Target, a DUF1425 domain-containing protein from Thermodesulfobacteriota: MRYISPTLIVLCTATLLSAGCTTVSQPEQVPGAHSNQEIIQTSAVDSSYPGLKRIIASQYLVGYISVVNPKLGSQGSFSKAQVTVQNLTQNRYELEYQYQWEDNAGFAVASPRPWKRFVLGPKEAKVFSEMALRQDASQTMFTVRLVDDAFIELNKQRNKK

Starting minibinder, 63 residues: NKPLSPEEEEIFYKEAVAQLKENASEIKSRKELEEYLQEYAKEYGSLSPETRKKIEKVFKALL

Backbone model:
Amino acid sequence: MRYISPTLIVLCTATLLSAGCTTVSQPEQVPGAHSNQEIIQTSAVDSSYPGLKRIIASQYLVGYISVVNPKLGSQGSFSKAQVTVQNLTQNRYELEYQYQWEDNAGFAVASPRPWKRFVLGPKEAKVFSEMALRQDASQTMFTVRLVDDAFIELNKQRNKK
Amino acid sequence: NKPLSPEEEEIFYKEAVAQLKENASEIKSRKELEEYLQEYAKEYGSLSPETRKKIEKVFKALL
Repeated sequence: MRYISPTLIVLCTATLLSAGCTTVSQPEQVPGAHSNQEIIQTSAVDSSYPGLKRIIASQYLVGYISVVNPKLGSQGSFSKAQVTVQNLTQNRYELEYQYQWEDNAGFAVASPRPWKRFVLGPKEAKVFSEMALRQDASQTMFTVRLVDDAFIELNKQRNKK
Repeated sequence: NKPLSPEEEEIFYKEAVAQLKENASEIKSRKELEEYLQEYAKEYGSLSPETRKKIEKVFKALL
């Protein structure tokens, strides 16, 4: 009867102060978007194909480039991997890719190869294969990303009104 | 860990040569070649001396 009101008031003032109001930082909205490290590091990872992860390492490529037709096999005692990279758009991209080989436990067995540059024209698809030159290599990660020059040009276009 | 059979040595040779040619613009010195081959030191060290010389000849021709 009389004391139903007090519980309502206490709940309103005490619990909402810290949890809901400022949980979301606004660094991505700040003009200091030069901290786009968070964007570059966590674009897309597809681990659905056993032993061949496919990584799109640039946020600007997600939904515009696809990495499909994964294959992981062997030639003798050496592992061999293949993917197809598709451009789903009418844009031209300057890209680079890299395979990183690992043992069964997921530890790197060799230094990563140098990034290899390629151009992917409108609606174009290209196949990239690599054989590991280590017998203990049994799984790999394929990564594709924007080339620095293409990334710089894209940023110039974005900065123009 | 296994020694390479003659067939596996040929497979390794063909792929290593292809990768050297593909990466030729990135390997412009003896030091860079040594760093490149260091990645495969285990398998490279298992190759016959003749095959190792063939790989080095290909690299010298690309310089």

The target site combines a largely nonpolar patch (F78, M131, L133) with basic residues (R113, K116, R134), spread over strands and loops. The binder meets it mainly through helices 1 and 2. All structures and binding outcomes here are computed, not measured. Each round edits the baseline, the best design so far, and only improvements are carried forward.

## Round 1

E8->I/F12->L/Y36->I is expected to weaken binding greatly. In the baseline, E8 hydrogen-bonds to target S77, F12 rests against target F78 and L133, and Y36 against target R113. Isoleucine cannot make E8's side-chain hydrogen bonds, but the variant has no reliable pose, and no single edit can be blamed.

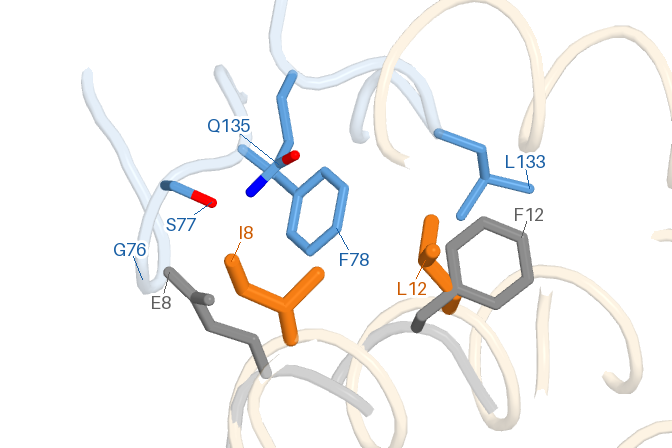
E8->I/F12->L overlaid on the earlier pose near target S77, F78 and L133, with old side chains gray, new ones orange and target residues blue. The close-ups each come from a single predicted structure, whose polar contacts are dashed; the discussion ignores those that don't recur across predictions.

## Round 2

N23->D renders the binder more potent in the prediction. In helix 1, N23 only grazes target P114, whereas D23 packs against R113 and P114 and forms salt bridges with R113 and K116. The added negative charge probably suits this basic patch, outweighing the hydrogen bonds that binder Q19 and Y40 lose to R113. The edit joins the baseline.

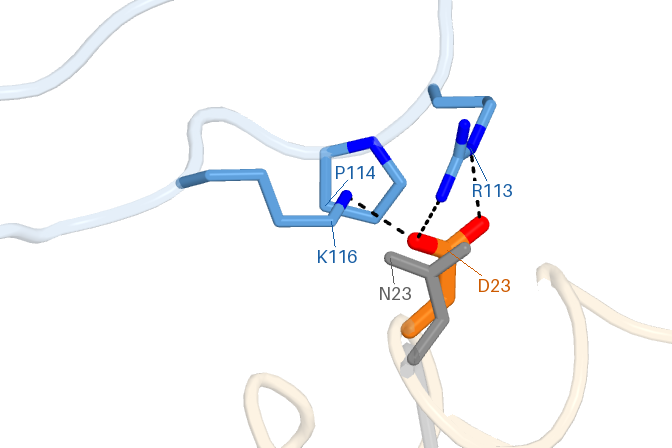
N23->D beside target R113, P114 and K116.

## Round 3

The F12->D/S46->K variant is predicted to be a far worse binder than the baseline. No dependable pose emerges. Loop residue S46 has no steady target contact, so the likelier cause is placing a charge where F12 covers nonpolar target F78 and L133.

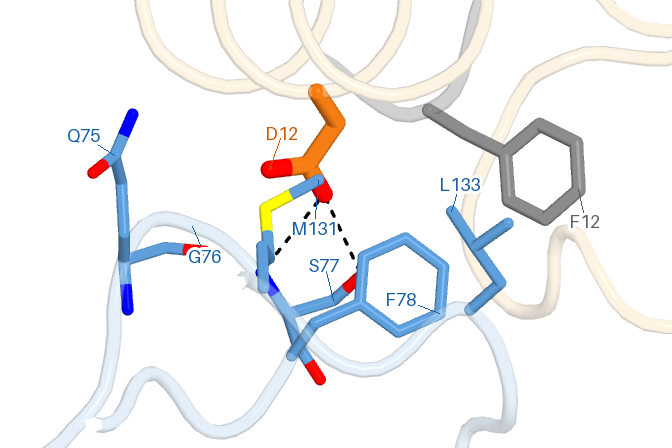
F12->D near target F78, M131 and L133.

## Round 4

If Q19->E/E26->K/Y40->E is introduced, the computed verdict is severe impairment. The model cannot place this variant confidently. Baseline Q19 hydrogen-bonds to the target M131 backbone and, like Y40, contacts L133, while E26 lies against K116. Acids beside a leucine and lysine beside lysine could each be costly.

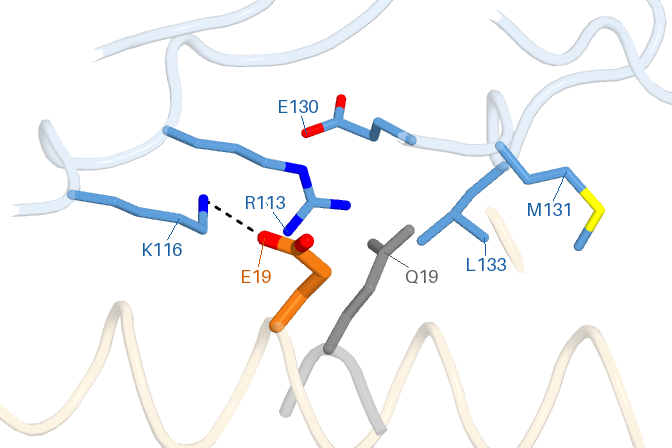
Q19->E near target R113, M131 and L133.

## Round 5

The E8->P/E43->L/S46->A variant, modelled with the target, appears much weaker. P8 gives up the hydrogen bonds to target S77 and may distort helix 1. In helix 2, L43 trades a salt bridge with target R134 for packing on F78. Position 46 stays out of contact, so the lost polar bonds are plausible causes.

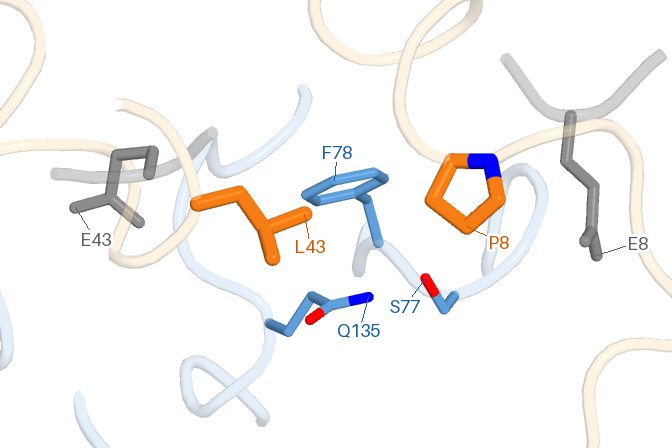
E8->P/E43->L near target S77, F78 and Q135, with the old binder overlaid on the new pose.

## Round 6

Upon E8->D/F12->L/L37->F, the complex is predicted to form more readily. The shorter D8 keeps the hydrogen bonds to target S77 and adds packing on S77 and F78. L12 preserves the nonpolar contacts with F78 and L133, while position 37 remains out of contact. Binder E43 loses its R134 salt bridge but gains contact with L133. All three edits are kept, their individual contributions unresolved.

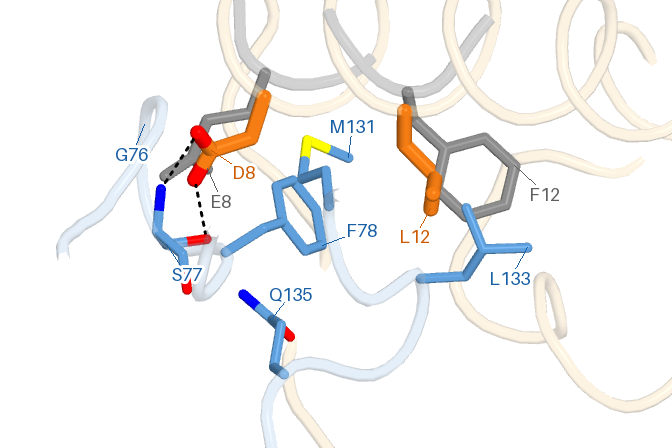
E8->D/F12->L beside target S77, F78 and L133.

## Round 7

E22->Y is expected to weaken binding. Tyrosine still lies against target K116 but forfeits the glutamate's salt bridge with R113. Binder E43 picks up a bridge to R113, evidently without compensating, which suggests that negative charge is useful at position 22.

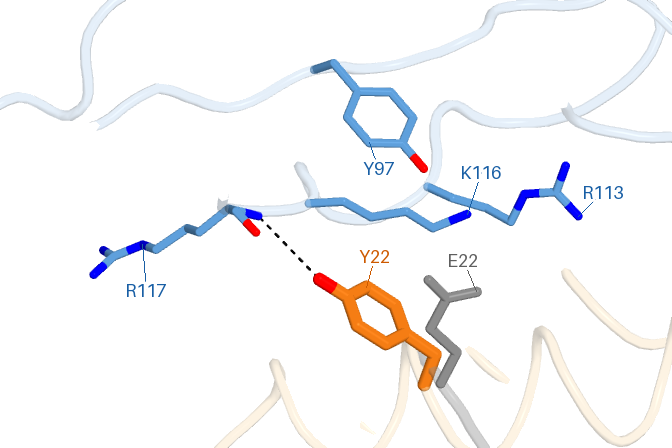
E22->Y near target R113 and K116.

## Round 8

D8->E/Q19->I renders the binder much less potent in the model. No trustworthy pose results. Earlier designs accommodate E8, so suspicion falls on I19, whose side chain cannot reproduce Q19's hydrogen bond to the target M131 backbone.

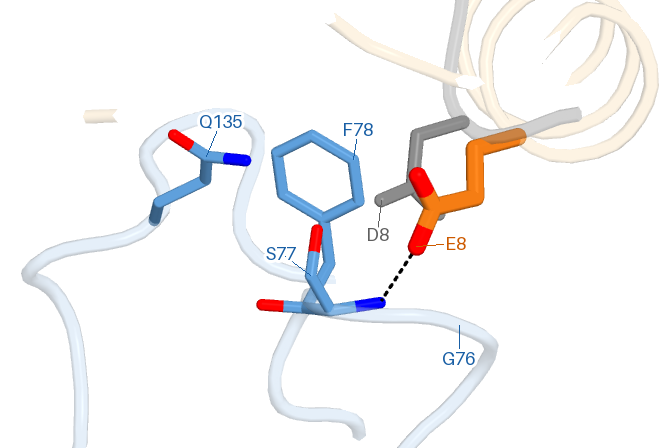
D8->E near target S77 and F78.

## Round 9

The I11->K/L12->V variant is a far worse predicted binder than the baseline. I11 packs against target Q75, F78 and M131, whereas K11 makes only glancing contacts. V12 still reaches F78 and L133, but binder D8 loses its bond to the S77 backbone. A charge and a smaller side chain probably cover this nonpolar patch poorly.

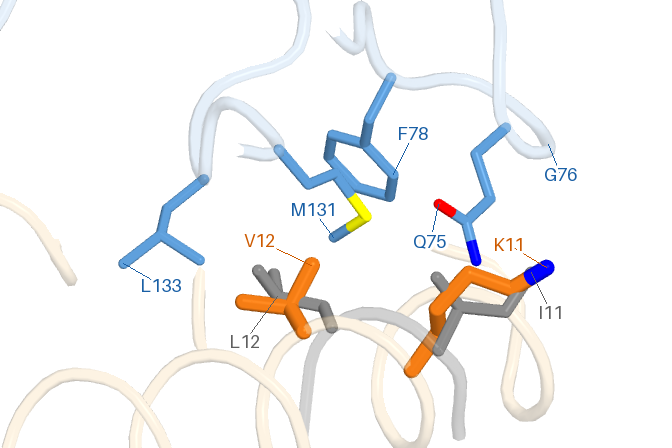
I11->K/L12->V beside target Q75, F78, M131 and L133.

## Round 10

If E26->Y/Y40->M is introduced, the predicted verdict is improvement. At the far end of helix 1, Y26 extends the contact from target K116 to R117, plausibly because its ring offers these long side chains a broad surface. M40 keeps the nonpolar contact with target L133, and binder E39 gains a hydrogen bond to S111. Neither edit is tested alone, and both enter the baseline.

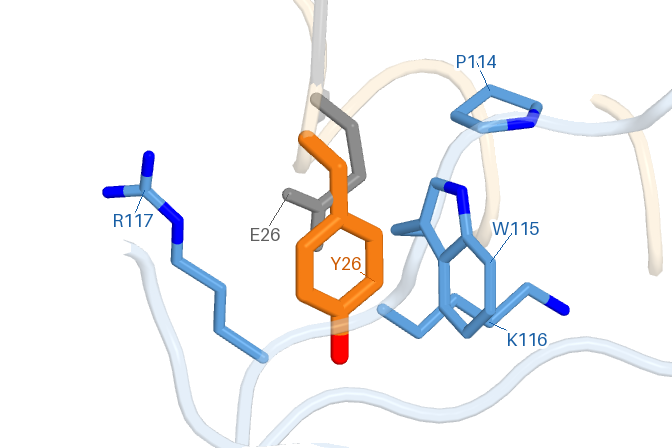
E26->Y beside target K116 and R117.

## Round 11

The modelled E43->F/K57->E variant seems a weaker binder. Baseline E43 now packs on target A110 and L133 and forms a salt bridge with R113. F43 keeps that packing and reaches R134, but cannot pair with a charge. Position 57, in helix 3, makes no steady contact with either side chain.

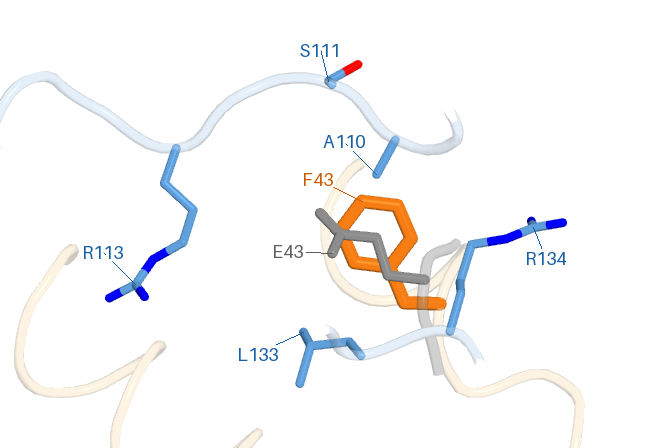
E43->F near target A110, R113, L133 and R134.

## Round 12

Upon E43->F/S46->N, the complex is expected to form less readily. F43 again lacks the bridge to target R113, and both it and binder M40 lose contact with L133. N46 merely brushes target Q135, apparently offering little in return.

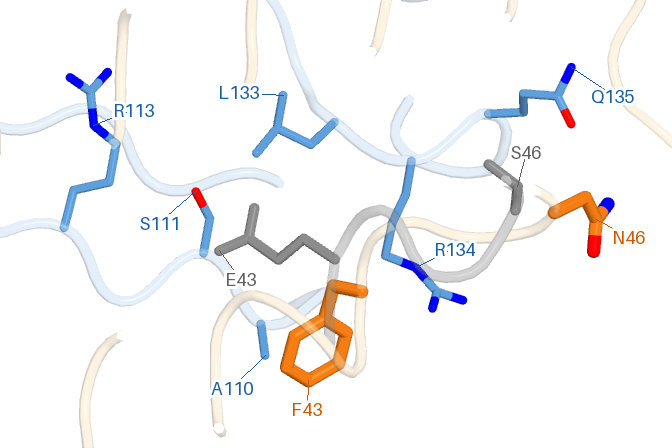
E43->F/S46->N near target R113, R134 and Q135.

## Round 13

A16->I/E35->K/E43->F is expected to reduce binding. In helix 1, I16 packs against target L133, which alanine scarcely reaches, and position 35 stays clear of the target. The R113 bridge from position 43 disappears, as does binder E39's hold on S111. These losses may outweigh the added packing.

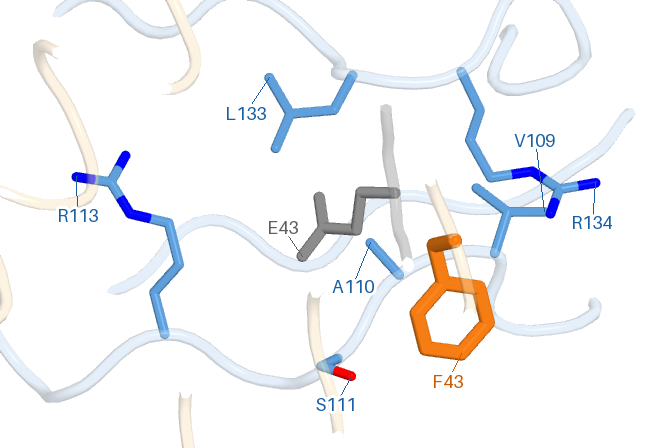
E43->F near target A110, S111, R113 and R134.

## Round 14

A16->I alone renders the binder less potent in the prediction. Isoleucine gains contact with target L133, but binder E43 loses its own, and E39 stops packing on S111. The larger side chain may crowd helix 2 away from the target.

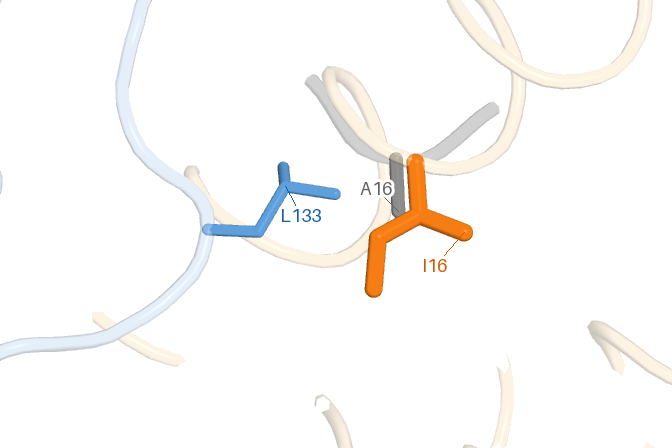
A16->I beside target L133.

## Round 15

The E43->F variant is computed to be a worse binder than the baseline. Made alone, the edit exchanges the target R113 salt bridge for packing on R134, and binder Y26 loses contact with R117. Although binder E22 now bridges to R113, an acid seems to serve position 43 better than a ring.

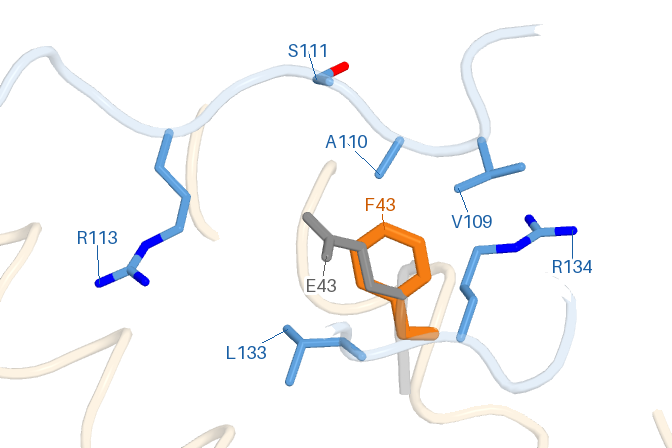
E43->F near target R113, L133 and R134.

## Round 16

If D23->K/M40->E/E43->V is introduced, the model's verdict is heavy impairment. K23 abandons the salt bridges to target R113 and K116 and is probably repelled by them. V43 also loses its R113 bridge. E40 forms one instead, but gives up packing on L133, and binder Y26 leaves K116 and R117.

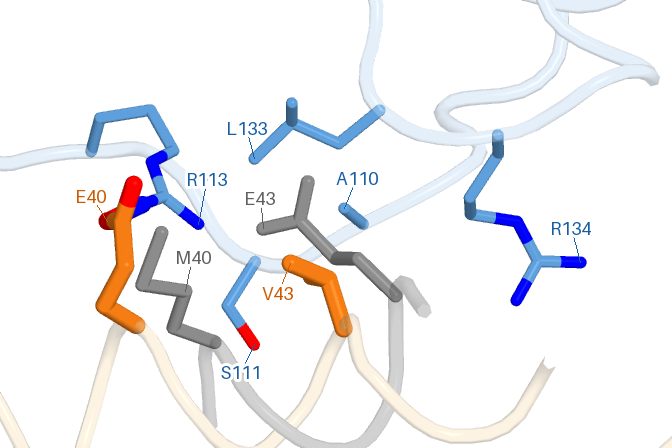
M40->E/E43->V near target R113 and L133.

## Round 17

The L4->Q/E15->S/Y44->R variant appears far weaker when modelled with the target. In the N-terminal loop, Q4 hardly reaches target F78 and Q135, which leucine packs against. The short S15 keeps M131 but loses L133, and R44 drops tyrosine's faint contact with L133. Together they probably leave the nonpolar patch underpacked.

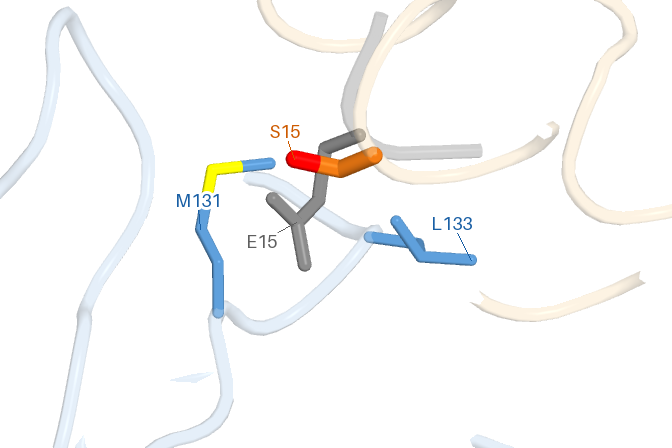
E15->S beside target M131 and L133.

## Round 18

Upon D8->E/Y26->E/F37->L, the complex is predicted to form much less readily. These reversions preserve the hydrogen bonds to target S77, but positions 8 and 11 lose contact with F78, and position 26 with R117. Position 37 remains outside the interface, so any effect there is presumably indirect.

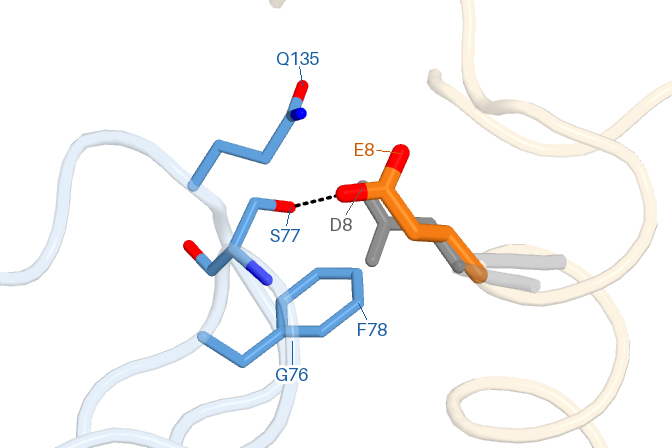
D8->E beside target S77 and F78.

## Round 19

I11->V/E22->I/E43->L is expected to weaken binding sharply. V11 retains its target partners Q75, F78 and M131. I22 and L43 still pack against the target but lose their salt bridges to K116 and R113, respectively. Removing both acids is the most plausible cause.

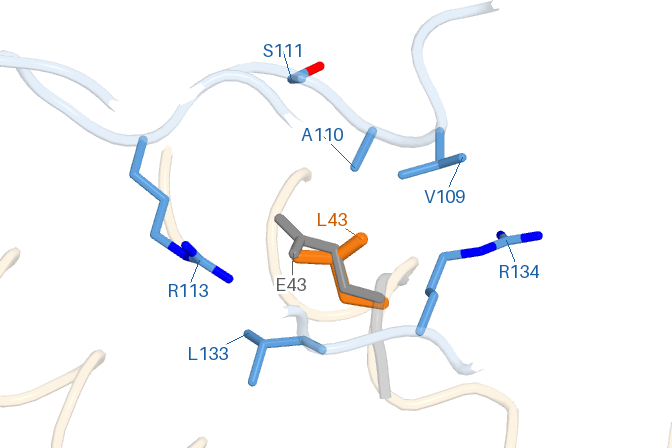
E43->L near target A110, R113, L133 and R134.

## Final design

The best design, from round 10, carries E8->D/F12->L/N23->D/E26->Y/L37->F/Y40->M. It is predicted to bind far better than the start, with a confidently modelled interface.

Final sequence: NKPLSPEDEEILYKEAVAQLKEDASYIKSRKELEEYFQEMAKEYGSLSPETRKKIEKVFKALL

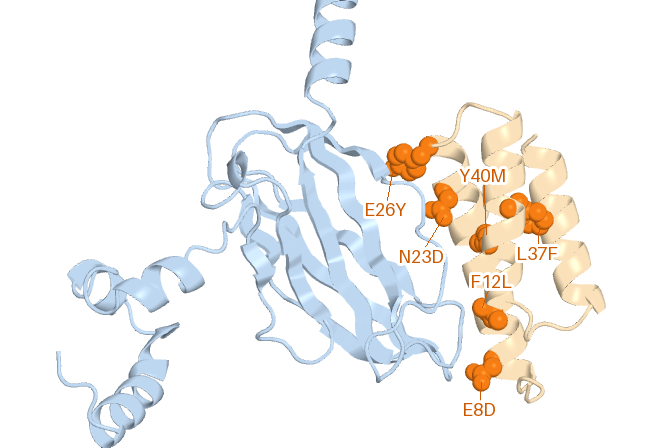
The final complex, with the target pale blue, the binder pale orange and side chains differing from the start as orange spheres.

The predictions favor nonpolar binder residues over target F78, M131 and L133, supplied by L4, I11, L12 and M40 and supported by the long side chain of E15. They also favor acids at binder positions 22, 23 and 43, facing target R113 and K116. Single edits support each of these acids.

Around this core, the preferred design has hydrogen bonds from binder D8 to target S77, Q19 to R113 and the M131 backbone, and E39 to S111, with an aromatic Y26 against K116 and R117. Evidence for these and for the nonpolar positions comes from combined edits or modelled contacts, and is less direct.

The predictions disfavor charges at binder positions 11, 12 and 40, lysine facing the basic patch, isoleucine in place of the small A16, and trading the acids' salt bridges for extra packing.